Researcher: The target is a DUF4351 domain-containing protein from an unclassified Boseongicola.

Target sequence: MRTLSEALAEQGRIEGIAEGKTAGIAEGKIAGIAEGKADTLLRLARLRFGEVSPAREEEIRSAATEQLDAWSEALIFAPDFDAVFEGSSRH

Starting minibinder: SEEEDESGTAEGRRKKLRKILKALKELKKEITEEAKKNADDPDLREILESIANFIKKLIKLLEKALDDS

This is the structural model for those sequences.
């Protein structure tokens, strides 16, 4: 037979597991979105500029989503690939 | 008239932007279809929809650039 104390402890454990699962899912969503944006940016760069160095590819794949947003938008108007990473104001 | 390699000209730039626009529309379509295939996984669907919205924004910028040039 379960006591009231045991029922409350079990409920707390279930809530803790749910919170941990939610946090893990949120981290996976952030990583998945960044990965998808990085892939999109690399496709655009290759279509427009022909090739992307391994160093630039790694930089893109490790960037936060906000940076990926900025680079992708700059890529549309930049005169060359290096200008994308300089903020594109001078070219 | 310079018809062989116009990548550095206004006409060549427009051709590349149109290729990019077409590629983005196809990619958005593929991602949207993948989200439909995984409708029973709301977390994956949210990831895919976020990427599709990002691509939609880039498509709008490209369309504006092509209209303004």
């Amino acid at each position: 037979m379960r006591t009231l104390s045991e029922a409350l402890a079990e409920q707390g454990r279930i809530e803790g597991i749910a919170e941990g699962k939610t946090a893990g899912i949120a981290e996976g969503k952030i990583a998945g979105i960044a990965e998808g944006k990085a892939d999109t940016l690399l496709r655009l760069a290759r279509l427009r500029f022909g090739e992307v160095s391994p160093a630039r590819e790694e930089e893109i794949r490790s960037a936060a989503t906000e940076q990926l947003d900025a680079w992708s938008e700059a890529l549309i108007f930049a005169p060359d690939f290096d200008a994308v990473f300089e903020g594109s104001s001078r070219h | 008239s310079e018809e062989e390699d116009e990548s550095g000209t206004a006409e060549g730039r427009r051709k590349k932007l149109r290729k990019i626009l077409k590629a983005l529309k196809e990619l958005k379509k593929e991602i949207t279809e993948e989200a439909k295939k995984n409708a029973d996984d709301p977390d994956l669907r949210e990831i895919l929809e976020s990427i599709a919205n990002f691509i939609k924004k880039l498509i709008k910028l490209l369309e504006k650039a092509l209209d303004d040039s």

Modeller: All structures and effects here are computed predictions, unconfirmed by experiment.

Researcher: The first trial is K16M. Lys16, on the binder's second helix, hydrogen-bonds to the backbone of target Arg48. What does methionine do?

Modeller: It is expected to enhance affinity, and it enters the working design. Met16 gives up the hydrogen bond and lies against Arg48. An uncharged, flexible chain probably suits the arginine's hydrocarbon stem better than another positive charge does.

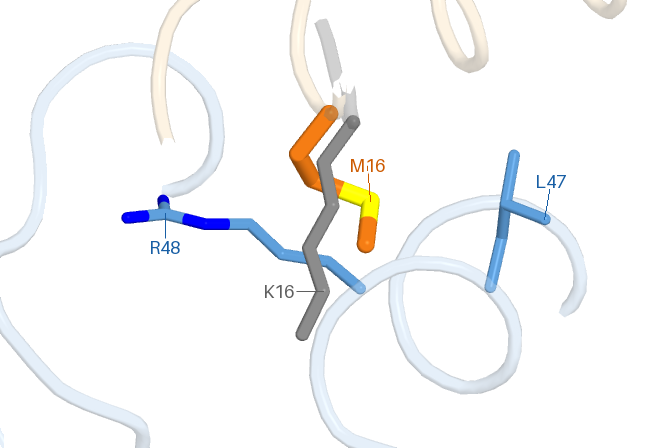
K16M beside target Leu47 and Arg48, with the old side chain gray, the new one orange and target residues blue. Only one of the repeated predictions is pictured each time, with dashes for its possible hydrogen bonds; the discussion ignores those that don't recur across predictions.

Researcher: What about S50N with F54L, on the binder's third helix? Ser50 touches target Ile33, while Phe54 rests against target Lys37, Thr40, Asp69 and Ser72.

Modeller: Predicted affinity is about the same, so neither is kept. Asn50 still meets Ile33, though binder Ile51 loses it, and Leu54 retains the ring's partners except Thr40. A smaller hydrophobic residue seems tolerable at 54, at least in this pairing.

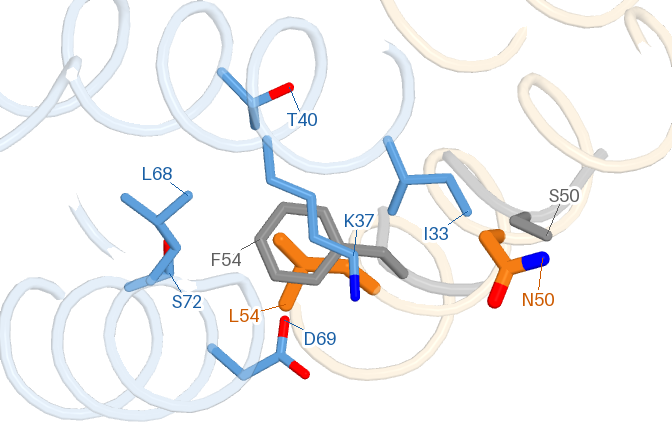
F54L and S50N with target Ile33, Lys37, Thr40, Asp69 and Ser72.

Researcher: Next come R13L and A65L. Binder Arg13 hydrogen-bonds to the backbone of target Phe77 and sits near the target's similarly charged Arg48. Binder Ala65 touches Phe77.

Modeller: The pair is predicted to destabilize the complex and is dropped. Leu13 only grazes Arg48, and Leu65 stays against Phe77. Losing the hydrogen bond may outweigh the relief from repulsion, or leucine may be too bulky at 65; the trial cannot separate these.

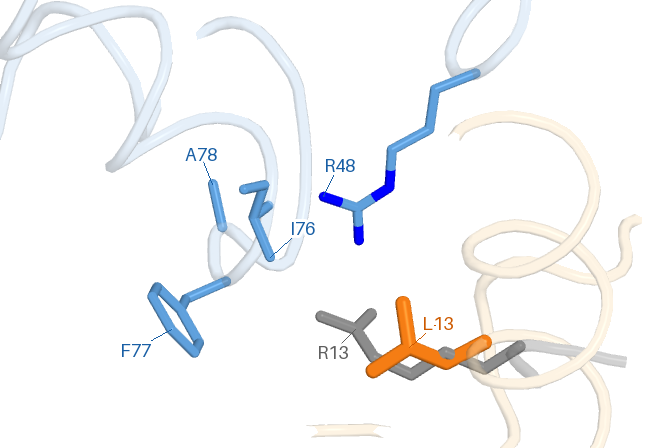
R13L near target Arg48, Ile76, Phe77 and Ala78.

Researcher: Binder Ile51 lies over target Ile33 and Gly36. How does I51R fare?

Modeller: It is expected to reduce affinity, so Ile51 stays. The arginine hydrogen-bonds to the Gly36 backbone and forms a salt bridge with target Asp39, but it leaves Ile33 and approaches target Arg43. The polar gains probably fail to repay the repulsion and the lost hydrophobic contact.

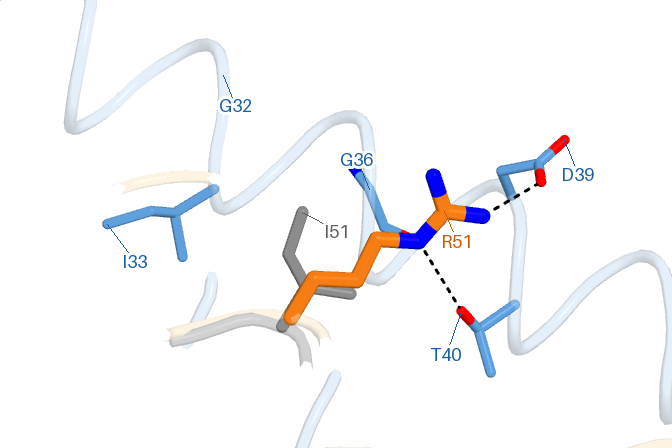
I51R with target Gly32, Ile33, Gly36, Asp39 and Thr40.

Researcher: And M16F, where the binder's methionine leans on target Arg48?

Modeller: That is predicted to destabilize the complex, and Met16 remains. Phe16 also meets Arg48, but binder Ile20 no longer does. A rigid ring may share this surface with its neighbour less easily than a flexible chain.

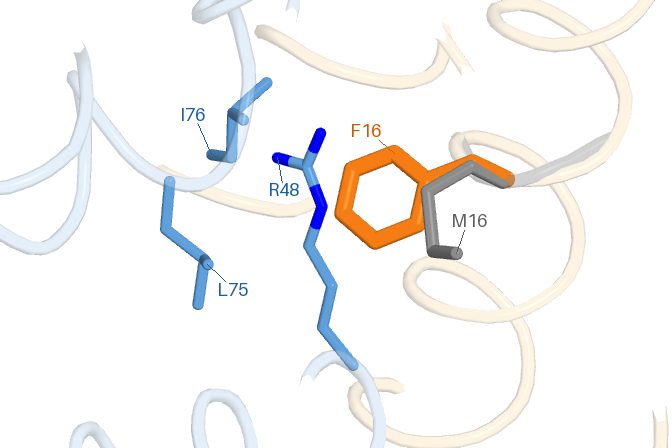
M16F near target Arg48, Leu75 and Ile76, with the old binder overlaid on the new pose.

Researcher: Take E46R with A65E. Binder Glu46 forms a salt bridge with target Lys29, and Ala65 sits against target Phe77.

Modeller: Together they are expected to reduce affinity, and both are discarded. Arg46 puts a positive charge beside Lys29, while Glu65 still touches Phe77. Turning attraction into repulsion is a plausible cost, but so is placing a carboxylate against an aromatic ring.

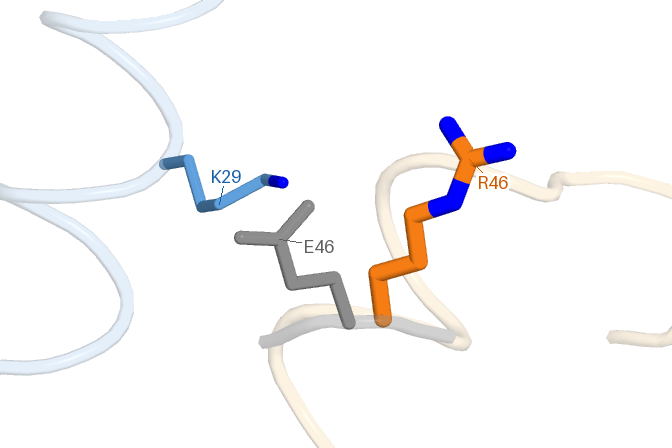
E46R beside target Lys29.

Researcher: What happens with F54N alone? The binder's ring spans target Lys37, Thr40, Asp69 and Ser72.

Modeller: The mutation is predicted to destabilize the complex greatly, so Phe54 stays. Asn54 reaches only Lys37, and binder Ile20 loses target Arg48. A short polar side chain apparently cannot cover the patch as a larger hydrophobic one can.

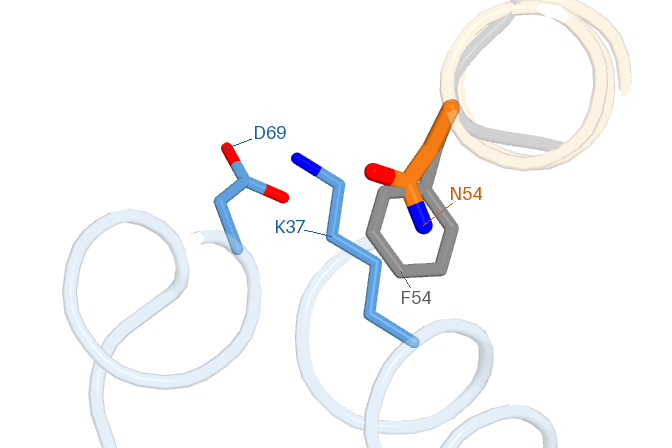
F54N near target Lys37 and Asp69, with the old binder overlaid on the new pose.

Researcher: Leu17, on the binder's second helix, only brushes target Ile76. What does L17W do?

Modeller: It is predicted to stabilize the complex and joins Met16 in the working design. Trp17 lies against target Ile76 and Phe77 and hydrogen-bonds to the Ile76 backbone. The indole probably reaches a hydrophobic surface that leucine leaves mostly uncovered, and it carries a hydrogen-bond donor too.

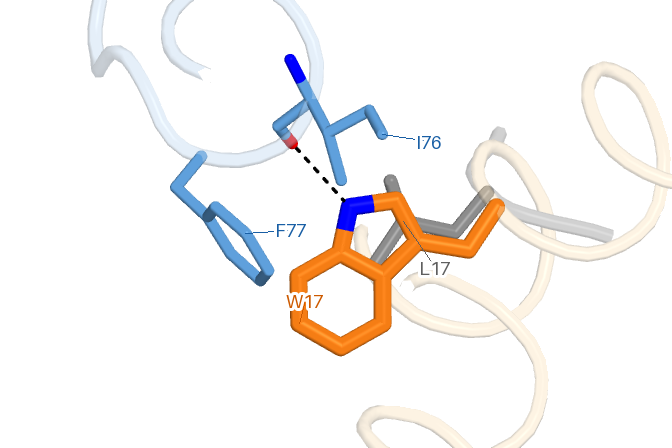
L17W with target Ile76 and Phe77.

Researcher: Now I47L comes with F54L. Binder Ile47 contacts target Lys29, Gly32 and Ile33, and Phe54 covers target Lys37, Thr40, Asp69 and Ser72.

Modeller: This pair is expected to reduce affinity sharply and is not kept. Leu47 loses Lys29, Leu54 loses Thr40, and binder Asp43 loses its salt bridge to Lys29, although binder Lys57 gains one to target Glu73. The earlier tolerance of F54L casts suspicion on I47L, but both the accompanying mutation and the working design differ, so the cause is unsettled.

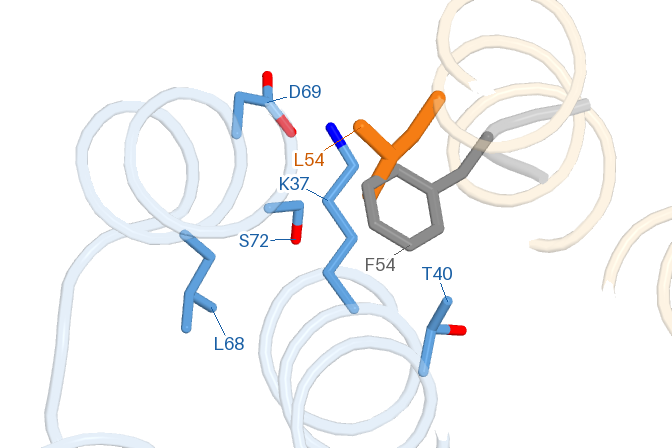
F54L among target Lys37, Thr40, Leu68, Asp69 and Ser72.

Researcher: How about L27I? Leu27, on the binder's second helix, touches target Thr40 and Arg43.

Modeller: It is expected to enhance affinity and is carried forward. Ile27 keeps only Arg43, while binder Glu30 gains a salt bridge to that arginine. The different branching may let the charged pair meet, since the contacts of Ile27 alone do not explain the gain.

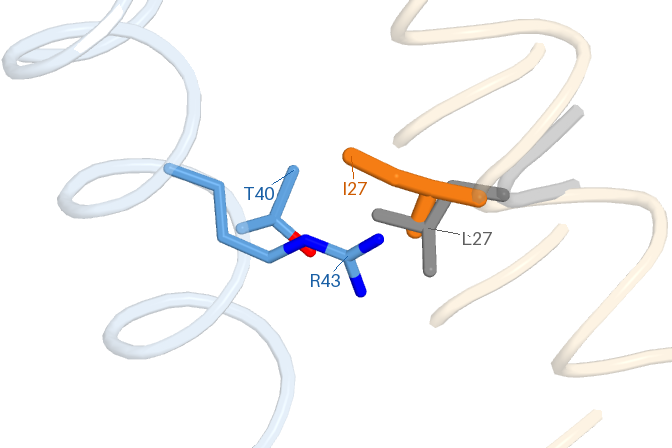
L27I beside target Thr40 and Arg43.

Researcher: Then I47M, where the binder's isoleucine sits over target Lys29, Gly32 and Ile33?

Modeller: Methionine is predicted to destabilize the complex, so Ile47 remains. Met47 has the same partners, though binder Glu46 no longer lies snugly against Lys29. The contacts explain little here; isoleucine's compact, branched shape may simply fit better beside the glycine.

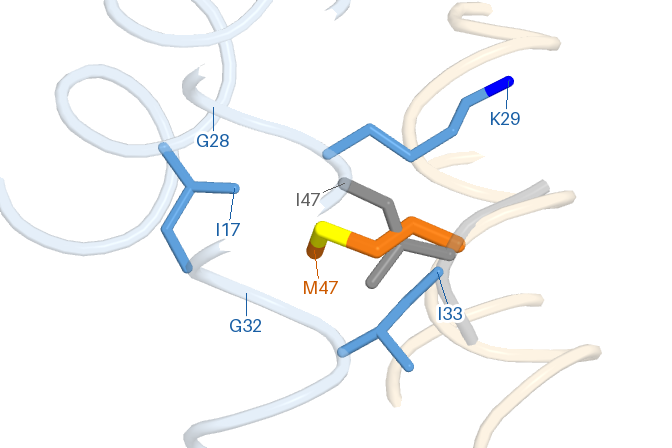
I47M near target Gly28, Lys29, Gly32 and Ile33, with the old binder overlaid on the new pose.

Researcher: Consider L24F with F54H. Binder Leu24 meets target Leu44, and Phe54 still covers target Lys37, Thr40, Asp69 and Ser72.

Modeller: The combination is expected to reduce affinity greatly and is set aside. Phe24 adds Thr40, and His54 hydrogen-bonds to Asp69 but loses Ser72. Elsewhere, binder Trp17 loses its hydrogen bond and its contact with target Phe77, and binder Glu30 loses its salt bridge. Either bulk at 24 or polarity at 54 could be shifting the binder.

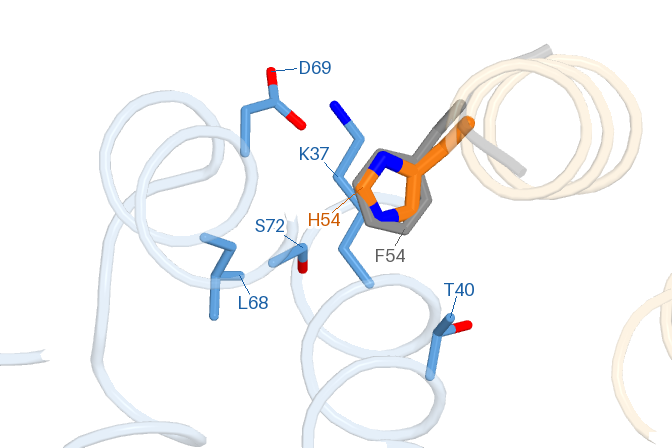
F54H with target Lys37, Thr40, Leu68, Asp69 and Ser72.

Researcher: What does F54E do on that same target patch?

Modeller: It is predicted to destabilize the complex, and the working design keeps Phe54. Glu54 rests only on target Asp69, with its charge close to both that residue and target Glu73. Repulsion and lost hydrophobic coverage are the likely costs.

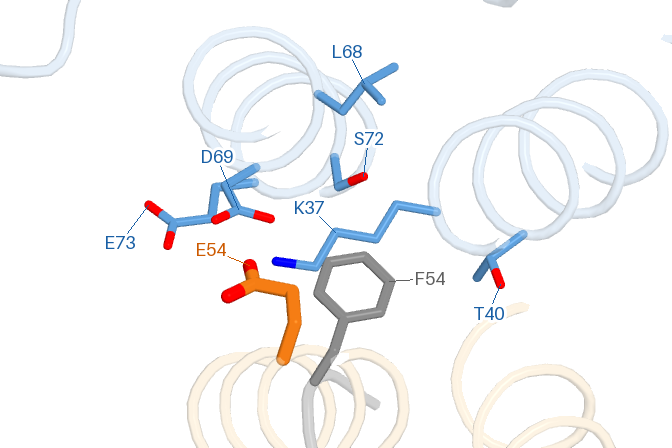
F54E among target Lys37, Thr40, Asp69, Ser72 and Glu73.

Researcher: Ala65, on the binder's third helix, touches target Phe77. What about A65H alone?

Modeller: Histidine is predicted to destabilize the complex strongly, so alanine stays. His65 touches Phe77, but binder Trp17 loses both that ring and its hydrogen bond to target Ile76, and binder Ile20 loses target Leu44. A larger residue at 65 probably competes with the tryptophan for room.

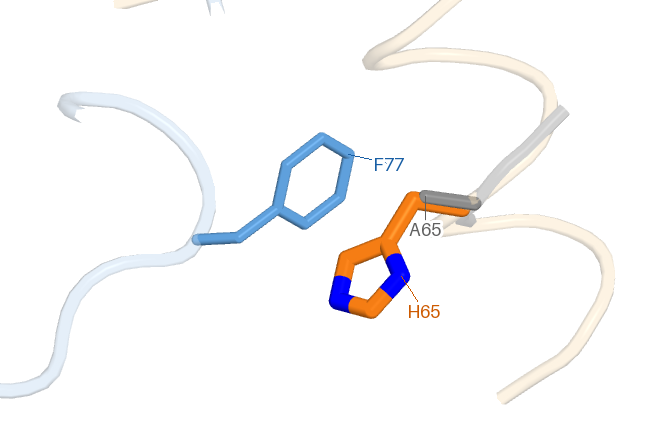
A65H beside target Phe77.

Researcher: Next are I20L and A23E, on the binder's second helix. Ile20 contacts target Leu44 and Arg48, while Ala23 scarcely reaches target Leu44 and Leu47.

Modeller: They are expected to enhance affinity, and both enter the working design. Leu20 leaves Arg48 and nestles among target Leu44, Leu47 and Leu75. Glu23 lies along Leu44 and Leu47 and forms a salt bridge with target Arg43. Fuller hydrophobic coverage, the charge pairing or both may account for the gain.

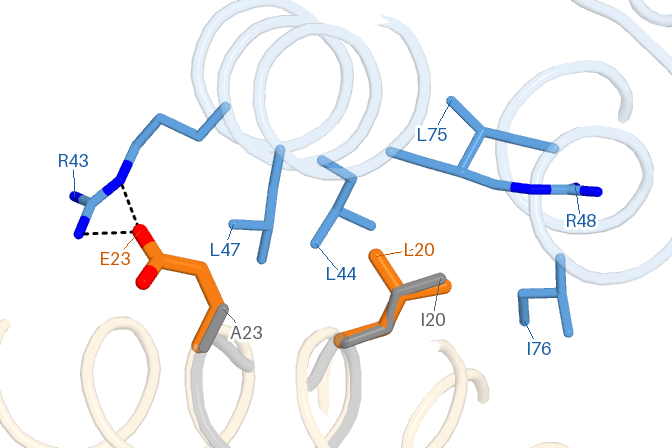
I20L and A23E with target Arg43, Leu44, Leu47, Arg48 and Leu75.

Researcher: Binder Glu30 also has a salt bridge to target Arg43. How does E30Q fare?

Modeller: Predicted affinity is essentially unchanged, and Glu30 stays. Gln30 hardly reaches Arg43, and binder Ile27 slips off target Thr40, which it regains in the previous trial. The bridge may be dispensable because binder Glu23 now pairs with the same arginine.

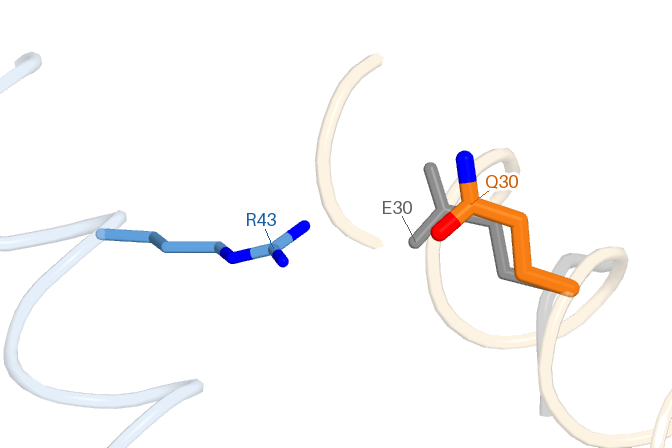
E30Q beside target Arg43.

Researcher: Which design is best overall?

Modeller: The one carrying K16M, L17W, I20L, A23E and L27I, all on the second helix. Together they are expected to enhance affinity greatly over the start, and the interface is predicted with confidence.

Final sequence: SEEEDESGTAEGRRKMWRKLLKELKEIKKEITEEAKKNADDPDLREILESIANFIKKLIKLLEKALDDS

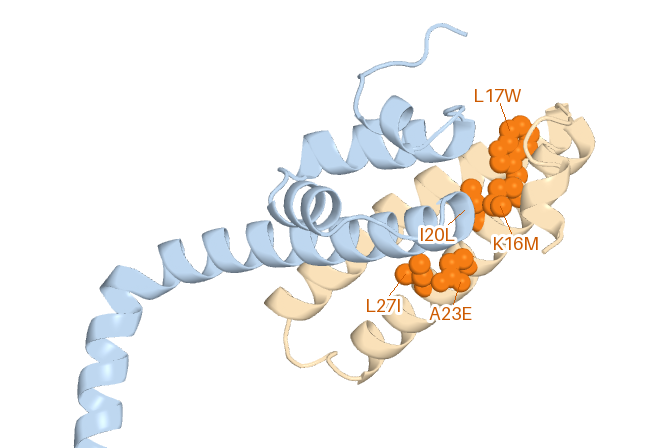
The whole final complex, with the target pale blue, the binder pale orange and side chains that differ from the start as orange spheres.

Researcher: So what does this target want from a binder?

Modeller: The predictions favor hydrophobic faces on the second and third helices, edged with acidic residues. On the binder's second helix, that means flexible Met16 against target Arg48, large aromatic Trp17 on Ile76 and Phe77, leucines at 20 and 24 around Leu44, and branched Ile27 beside Arg43. Binder Glu23 and Glu30 pair with that arginine, though the benefit of Glu23 is not separated from that of Leu20, and the charge at 30 appears optional.

On the third helix, they favor isoleucines at 47 and 51 over target Gly32, Ile33 and Gly36, a sizeable hydrophobic residue such as phenylalanine at 54, and small Ala65 by target Phe77. Binder Asp43 and Glu46 complement target Lys29. Binder Leu58, Leu61 and Leu62 cover the target's Ser72, Glu73 and Ile76, though no trial varies them.

The predictions disfavor polar or acidic residues at 54, arginine at 51, phenylalanine at 16, methionine at 47, histidine at 65, and possibly a positive charge facing target Lys29. A new hydrogen bond or salt bridge appears to be a poor trade when it costs hydrophobic fit.